How do you cover a surface that is greasy in some places and charged in others? This site, on a low molecular weight phosphatase family protein from Pumilibacter, mixes leucines and aromatic rings with acids, an arginine and loop backbone. Burying its polar groups costs them their water, so a binder has to offer something in return.

The target: MAKKRVESKPKKKIVFVCTGNTCRSPMAEFLFRYILSKKRKLSLYDVSSAGLSADEGSPITENAALALKKLGVSVRKKHFSKQLTEKAAQEADLIVCMTAAHASALRQFGAKVKSVGELTGGPDVPDPYGGDLNVYIKTAEYLMYACEDVFAAAQALSDCE

The starting 63-residue minibinder: QLSAEEVAKRILEAWDELQKEEQEKAEKILKKYAGEKGEEIIREEFKQRRENFEKVVKEILSN

The predicted pose of the binder on its target:
């Protein structure tokens, strides 16, 4: 008899990645948590974000938080930027990068590394830093749209166990 | 005495100086991940940031 799989399984770890972890990837994290909550699936996933070059401990930028609020997503003051560690990248089940270039930088971690554009069939998520609130709102709107494709990818992880 | 164009130039030069250290740091980190392609990723992002900020400066000074 083949040994049966463990009946209880740990949460699937989903990590959003940009450069600094103060604009794009925290917006993606909050938006995806919001979408998971609406689908009653939040408890199945461990959602986080990190940066490839973060000054750790920086809060989400004001325009990013305002953009989320404009979309009706509650932002808590608990986000602080984190550097992506090799351990976190290895432990992640899905890594969702804001751009194809970010994904290319992480290709050593294999097929679990995707870009938003790869998942949506649309563009990369451009860096809104330096821009006005409207640039951040447009970025957040695209990320909210992308969350359905991220969710489909996240569900596929459970199916392939 | 200073035209809007001269004010914009000085603001953008100050922006560039402020971004310089962050860009150099990020280039070093991304070079570790992806070599010369990592540095190119950072250069393109900071170019985008500069374009974003330039639009804001021009909008403010056009009023």
């Amino acid at each position: 008899m083949a040994k049966k799989r463990v009946e209880s399984k740990p949460k699937k770890k989903i990590v959003f990645v940009c450069t600094g972890n103060t604009c794009r990837s925290p917006m993606a994290e909050f938006l995806f948590r919001y979408i998971l909550s609406k689908k009653r699936k939040l408890s199945l996933y461990d959602v986080s974000s990190a940066g490839l070059s973060a000054d750790e401990g920086s809060p989400i930028t004001e325009n990013a938080a305002l953009a989320l609020k404009k979309l009706g997503v509650s932002v808590r003051k608990k986000h602080f930027s984190k550097q992506l560690t090799e351990k976190a990248a290895q432990e992640a089940d899905l890594i969702v990068c804001m751009t194809a270039a970010h994904a290319s930088a992480l290709r050593q971690f294999g097929a679990k590394v995707k870009s938003v554009g790869e998942l949506t069939g649309g563009p990369d998520v451009p860096d809104p830093y330096g821009g006005d609130l409207n640039v951040y709102i447009k970025t957040a709107e695209y990320l909210m749209y992308a969350c359905e494709d991220v969710f489909a990818a996240a569900q596929a992880l459970s199916d392939c166990e | 005495q200073l035209s809007a164009e001269e004010v914009a130039k000085r603001i953008l030069e100050a922006w560039d100086e402020l971004q310089k250290e962050e860009q150099e740091k990020a280039e070093k980190i991304l070079k570790k991940y992806a070599g010369e392609k990592g540095e190119e990723i950072i250069r393109e992002e900071f170019k985008q940031r500069r374009e974003n900020f330039e639009k804001v400066v021009k909008e403010i000074l056009s009023n």

Every structure and binding outcome here is a computed estimate, not a measurement. Each mutant is compared with the parent sequence, meaning the best design so far.

## Positions 29 and 33

Problem: Keep or cut I29->R with Y33->F?

Solution: Keep; predicted binding improves, and this becomes the parent sequence. I29 only rests against target S53, whereas arginine adds hydrogen bonds to S53 and the A54 backbone, plus a salt bridge to D55. F33 still touches target L106 but loses tyrosine's L52 contact and hydrogen bond to the L84 backbone. Arginine's polar reach may explain the gain, though neither substitution is tested alone.

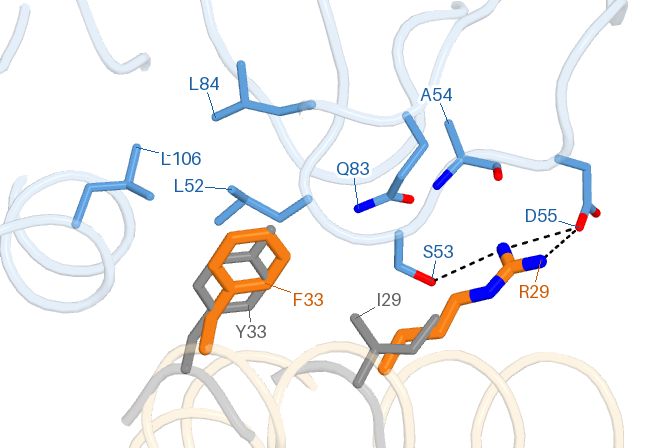
I29->R and Y33->F near target S53, D55 and L106, with old side chains gray, new ones orange and target residues blue. Only one of the repeated predictions is pictured each time, with dashes for its possible hydrogen bonds; some don't hold up in repeat predictions, and the text doesn't count them.

## Positions 42 and 45

Problem: Do I42->T and E45->R make a better or worse binder?

Solution: A far worse one, by prediction, with no reliable bound structure. I42 only grazes target T19, but E45 hydrogen-bonds to it and forms a salt bridge with R24. An arginine here plausibly repels R24.

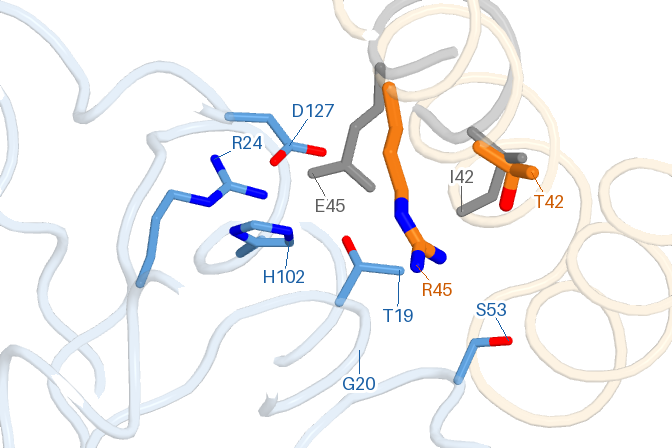
I42->T and E45->R near target T19, R24 and D127.

## Positions 34 and 37

Problem: Does the A34->I, K37->L mutant bind more tightly than the parent sequence?

Solution: No, it is predicted to bind less tightly. I34 keeps alanine's contact with target A105, and L37 settles against S104 and A105, where lysine only brushed S104. Meanwhile, binder F33 loses target L106, which may offset the added packing.

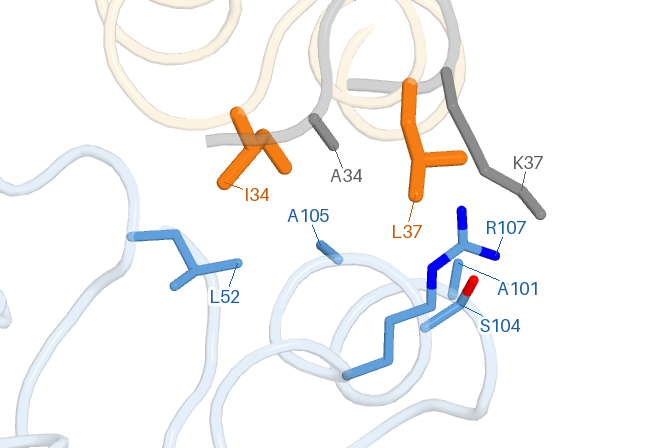
A34->I and K37->L near target S104 and A105.

## Positions 25 and 41

Problem: How does predicted affinity respond to K25->H and I41->V?

Solution: It falls. Histidine, shorter and mostly neutral, gives up lysine's salt bridge to target D55. Valine still meets target A101, with one carbon fewer. Either change could be responsible.

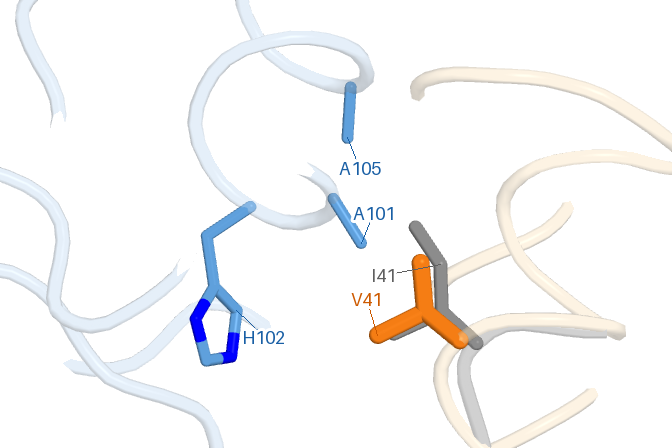
I41->V near target A101 and H102.

## Positions 45 and 52

Problem: True or false: E45->V with N52->K weakens binding.

Solution: True; predicted binding is much weaker, and the docking is uncertain. Valine cannot replace E45's polar bonds. Binder N52 hydrogen-bonds to the backbone of target D127, P128 and Y129, an arrangement that probably suits a short amide better than a long lysine.

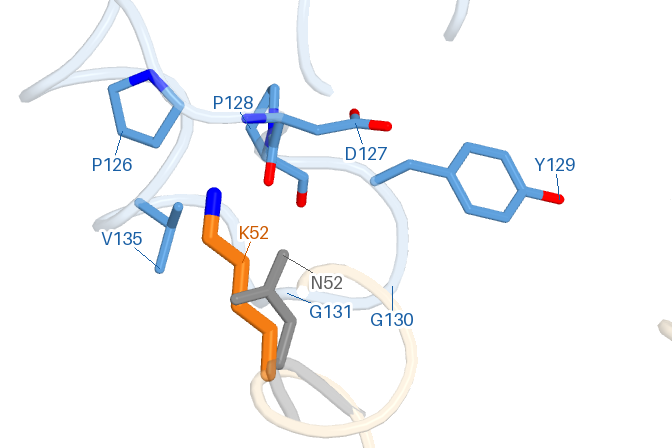
N52->K, laid onto the earlier design's pose, near target D127, P128 and Y129.

## Positions 26 and 30

Problem: What's the call on A26->I with L30->K?

Solution: Cut; predicted binding worsens sharply, leaving no trustworthy complex. A26 sits at the edge of target S53, and L30 lies against L52 and S53. Isoleucine may crowd the first spot, while lysine brings charge to a greasy contact.

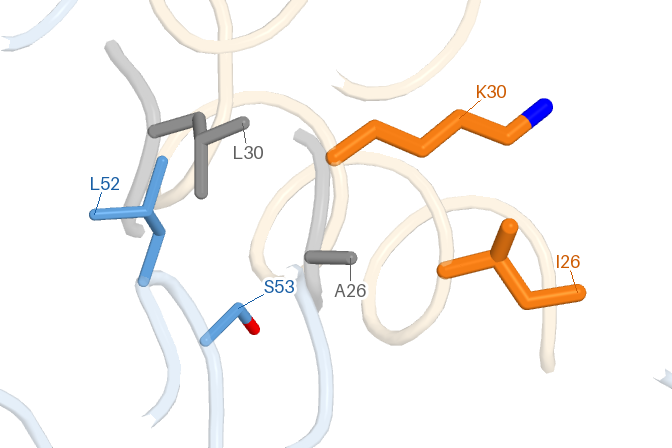
A26->I and L30->K, laid onto the earlier design's pose, near target L52 and S53.

## Positions 33 and 45

Problem: Is the binder better or worse with F33->M and E45->Y?

Solution: Much worse in the prediction, which cannot place it with confidence. Flexible methionine replaces the ring against target L106, and bulky, neutral tyrosine replaces the acid paired with R24. Their costs cannot be separated.

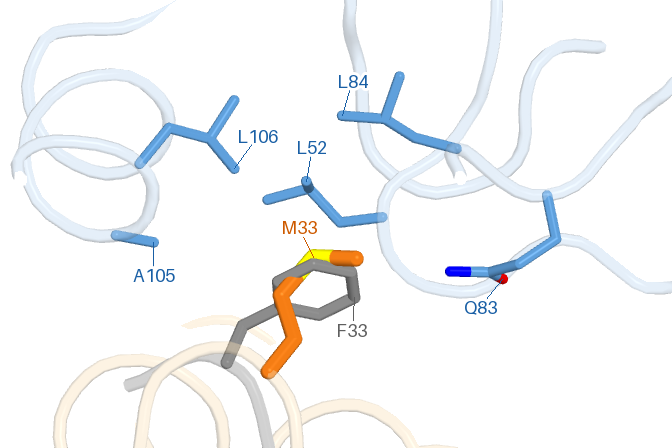
F33->M near target L52 and L106.

## Positions 45 and 49

Problem: Do E45->L and R49->D tighten binding?

Solution: No, it is expected to be far looser, with no dependable pose. R49 forms a salt bridge with target D127 and leans on Y129. Aspartate would set acid against acid, while leucine offers nothing polar to target T19 or R24.

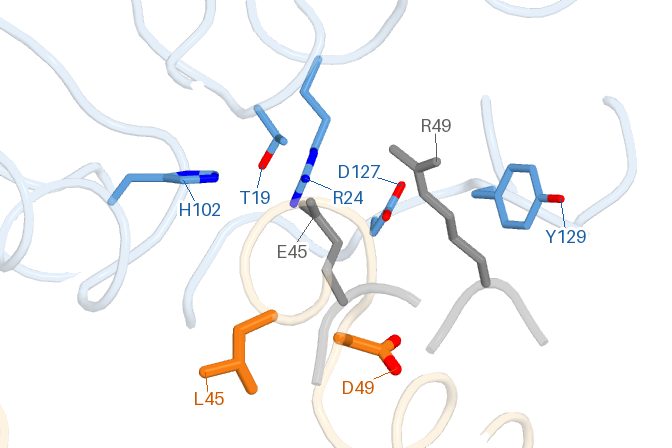
E45->L and R49->D near target R24, D127 and Y129.

## Positions 45 and 49 again

Problem: What happens to predicted affinity with E45->H and R49->S?

Solution: It holds steady, and the parent sequence stays. Both residues lose their salt bridges, but H45 hydrogen-bonds to target D127, and both new side chains touch Y129. Removing E45 also removes an acid close to D127, which may offset the losses. Elsewhere, binder A26 and R29 gain backbone-mediated hydrogen bonds with target S53, while the salt bridges to D55 disappear.

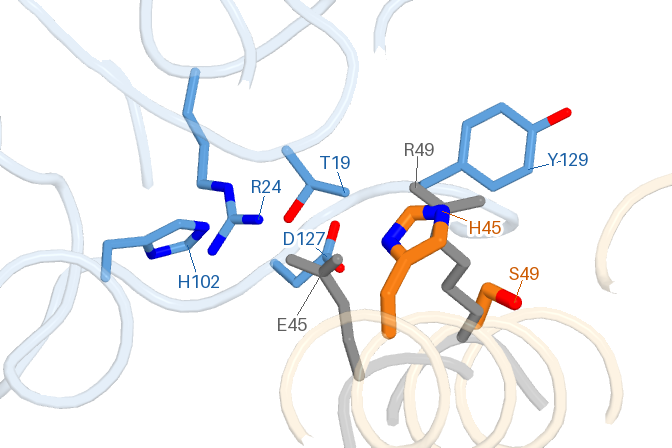
E45->H and R49->S near target R24, D127 and Y129.

## Positions 22 and 45

Problem: True or false: E22->R with E45->L makes a weaker binder.

Solution: True, far weaker by prediction, with no credible docking. Replacing E22 removes an acid near target D55, which looks helpful on paper. Suspicion therefore falls on leucine, which cannot bond to target T19 or R24.

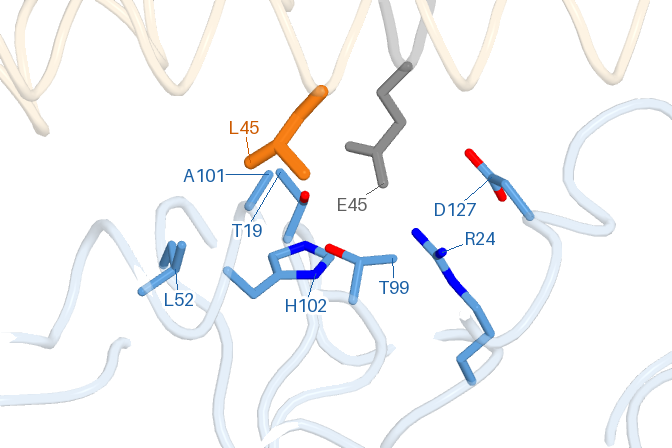
E45->L near target T19, R24 and H102.

## Positions 29 and 45

Problem: Should R29->Q with E45->D be kept or cut?

Solution: Cut; predicted binding worsens. Q29 hydrogen-bonds to target S53 and Q83 but loses the A54 backbone bond and D55 salt bridge. D45 retains its links to target T19 and R24, perhaps explaining why the complex stays well defined. The shorter acid could still carry a cost.

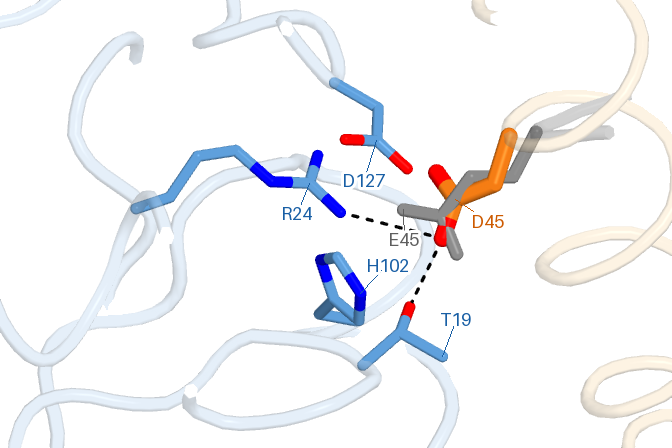
E45->D near target T19 and R24.

## Positions 26 and 30 again

Problem: Better or worse with A26->Q and L30->F?

Solution: Worse, as modelled. Q26 only skims target T19 and S53, while F30 keeps leucine's L52 contact but loses S53. Larger side chains seem to gain little here.

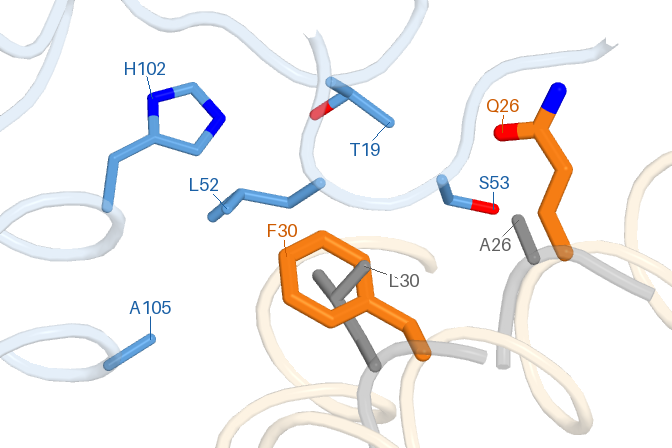
A26->Q and L30->F near target T19, L52 and S53.

## Positions 29 and 49

Problem: Does the R29->N, R49->Y mutant hold the target more tightly?

Solution: No, much less tightly by prediction, and its placement is unreliable. The arginines paired with target D55 and D127 both become neutral. Tyrosine may also leave binder E45 facing D127 without a balancing charge.

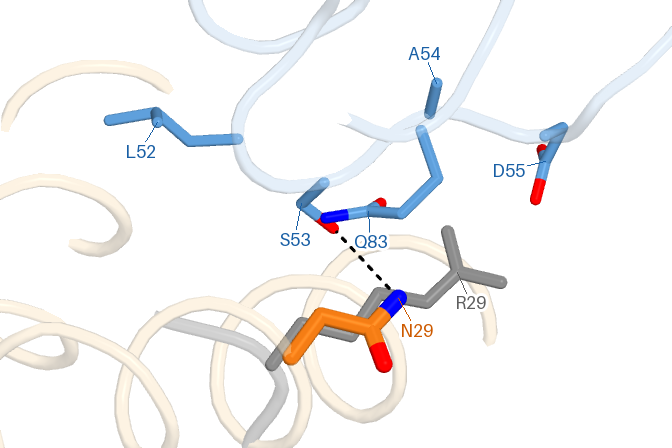
R29->N near target S53, A54 and D55.

## Positions 41 and 49

Problem: Where does predicted affinity go with I41->T and R49->V?

Solution: Steeply down, with no convincing complex. Threonine makes the contact with target A101 smaller and more polar. Valine cannot pair with target D127, again leaving that acid near binder E45.

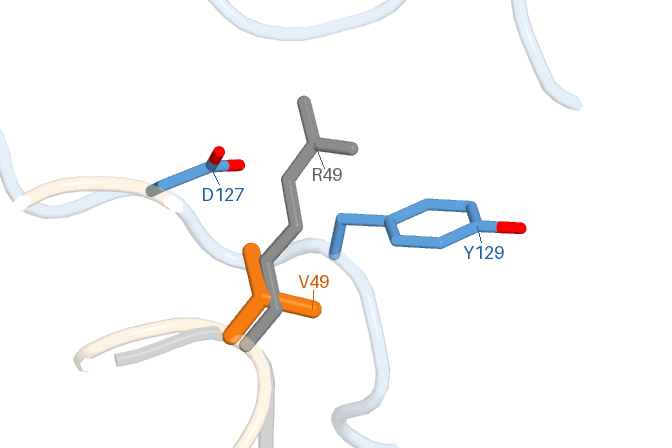
R49->V near target D127 and Y129.

## Positions 34 and 42

Problem: True or false: A34->I with I42->L weakens binding.

Solution: False; predicted binding strengthens, and both substitutions enter the parent sequence. Local contacts hardly explain it: I34 only brushes target L52 and A105, and L42 grazes T19 as isoleucine did. A small shift may matter, as binder A26 and R29 gain backbone-mediated hydrogen bonds with target S53, while K25 and R29 lose their D55 salt bridges.

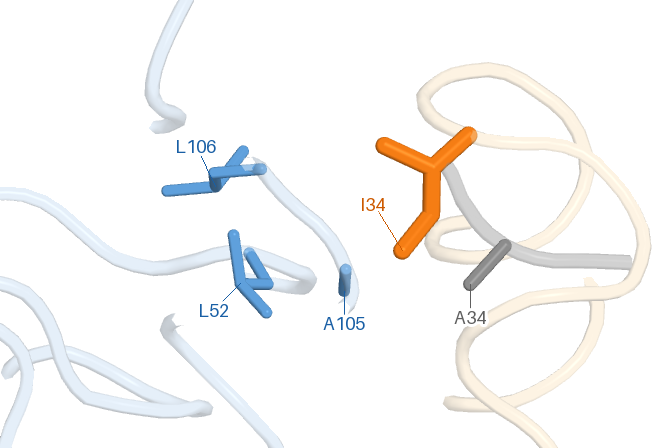
A34->I near target L52 and A105, with the old binder laid onto the new pose.

## Positions 15 and 53

Problem: Keep, cut or indifferent on W15->V with F53->M?

Solution: Indifferent; predicted binding is flat, so the parent sequence stands. Valine loses tryptophan's contacts with target Y129 and G130. Binder M53 reaches both, where phenylalanine touched only G130, and may fill the gap.

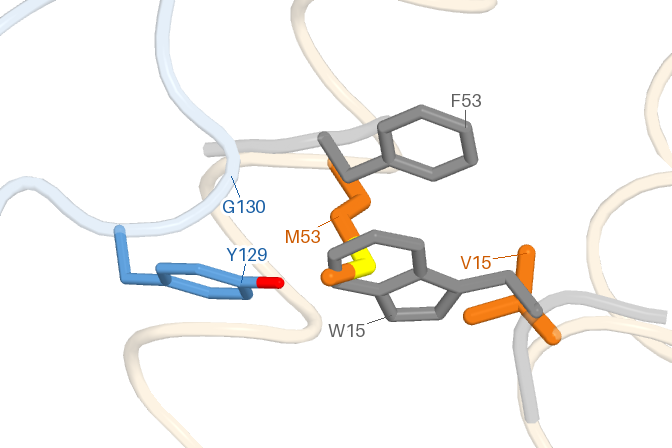
W15->V and F53->M near target Y129 and G130.

## Positions 33 and 45 again

Problem: Do F33->Y and E45->L give a better or worse binder?

Solution: A far worse predicted binder, without a settled pose. F33 now nestles against target L52, L84, T85 and L106, and tyrosine adds a hydroxyl to that ring. Since the starting design accommodated tyrosine, the likelier cause is losing E45's bonds to target T19, H102 and R24.

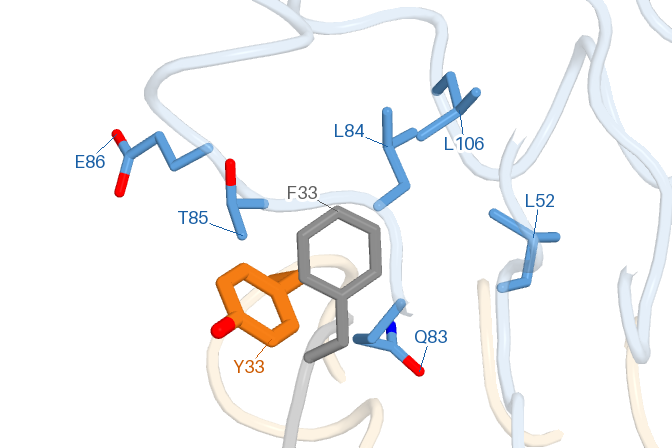
F33->Y near target L52, L84, T85 and L106.

## Positions 17 and 37

Problem: Is binding tighter with E17->K and K37->L?

Solution: Yes, it is predicted to be tighter, and both are carried forward. Position 17 makes no lasting target contact either way. K37 only skimmed target A105 and Q108, whereas leucine lies against S104 and A105. Binder F33 also moves from target L52 and L106 toward E86. K37->L appeared in an earlier losing mutant, so context or K17 may matter.

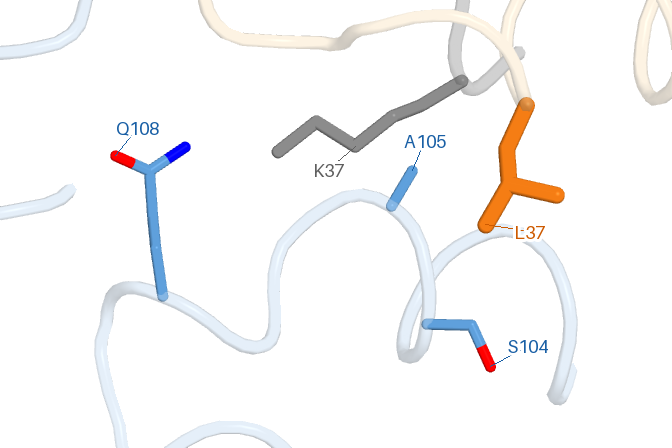
K37->L near target S104, A105 and Q108.

## Positions 33 and 41

Problem: How do F33->Q and I41->S change predicted affinity?

Solution: It drops sharply, and the bound structure becomes uncertain. F33 rests on target T85, E86 and F109, and I41 on A101 and H102. Two polar replacements probably give up too much hydrophobic contact.

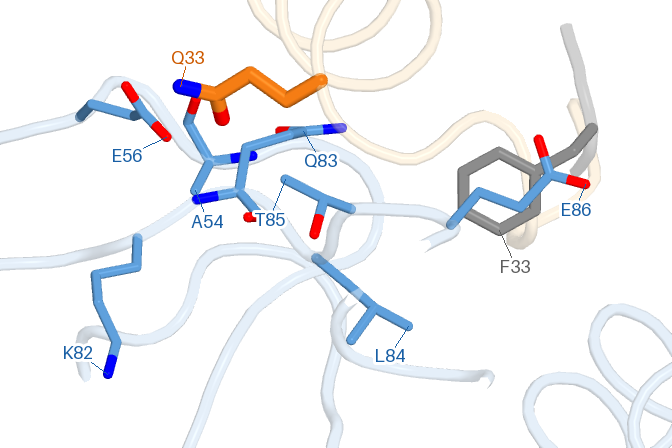
F33->Q, laid onto the earlier design's pose, near target T85 and E86.

## What this target wants

The best design carries E17->K, I29->R, Y33->F, A34->I, K37->L and I42->L. It is predicted to bind far better than the start, with a confidently modelled interface.

Its sequence: QLSAEEVAKRILEAWDKLQKEEQEKAEKRLKKFIGELGEEILREEFKQRRENFEKVVKEILSN

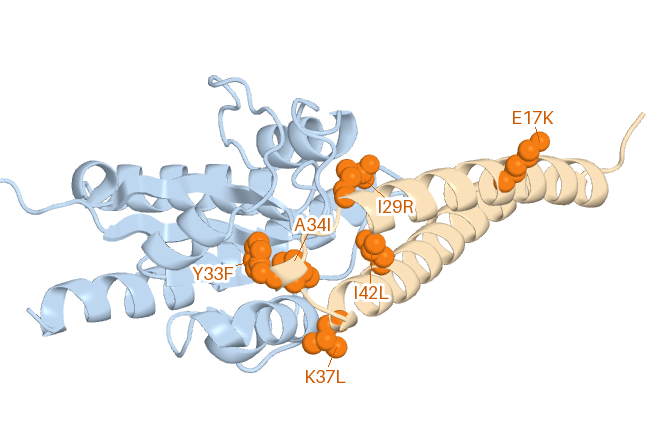
The final complex, with the target pale blue, the binder pale orange and side chains that differ from the start as orange spheres.

Because substitutions came in pairs, single-position preferences are inferences. The predictions favor a polar core: binder E45 bonding to target T19, H102 and R24, R49 pairing with D127, and N52 gripping the loop backbone from D127 to Y129. Histidine at 45 with serine at 49 is a comparable alternative. Avoid hydrophobic residues, tyrosine or arginine at 45, and be wary of removing R49 while E45 remains.

They also favor binder R29 along target S53 to D55, even without its salt bridge, and a small residue at 26. Hydrophobic side chains do the rest: binder L30 and I34 by target S53 and L52, F33 by T85 and F109, L37 by S104 and A105, and I41 by A101 and H102. Target Y129 and G130 accept either W15 with F53 or V15 with M53 from the binder. Avoid charge at 30, polar replacements for the ring at 33, and smaller side chains at 41.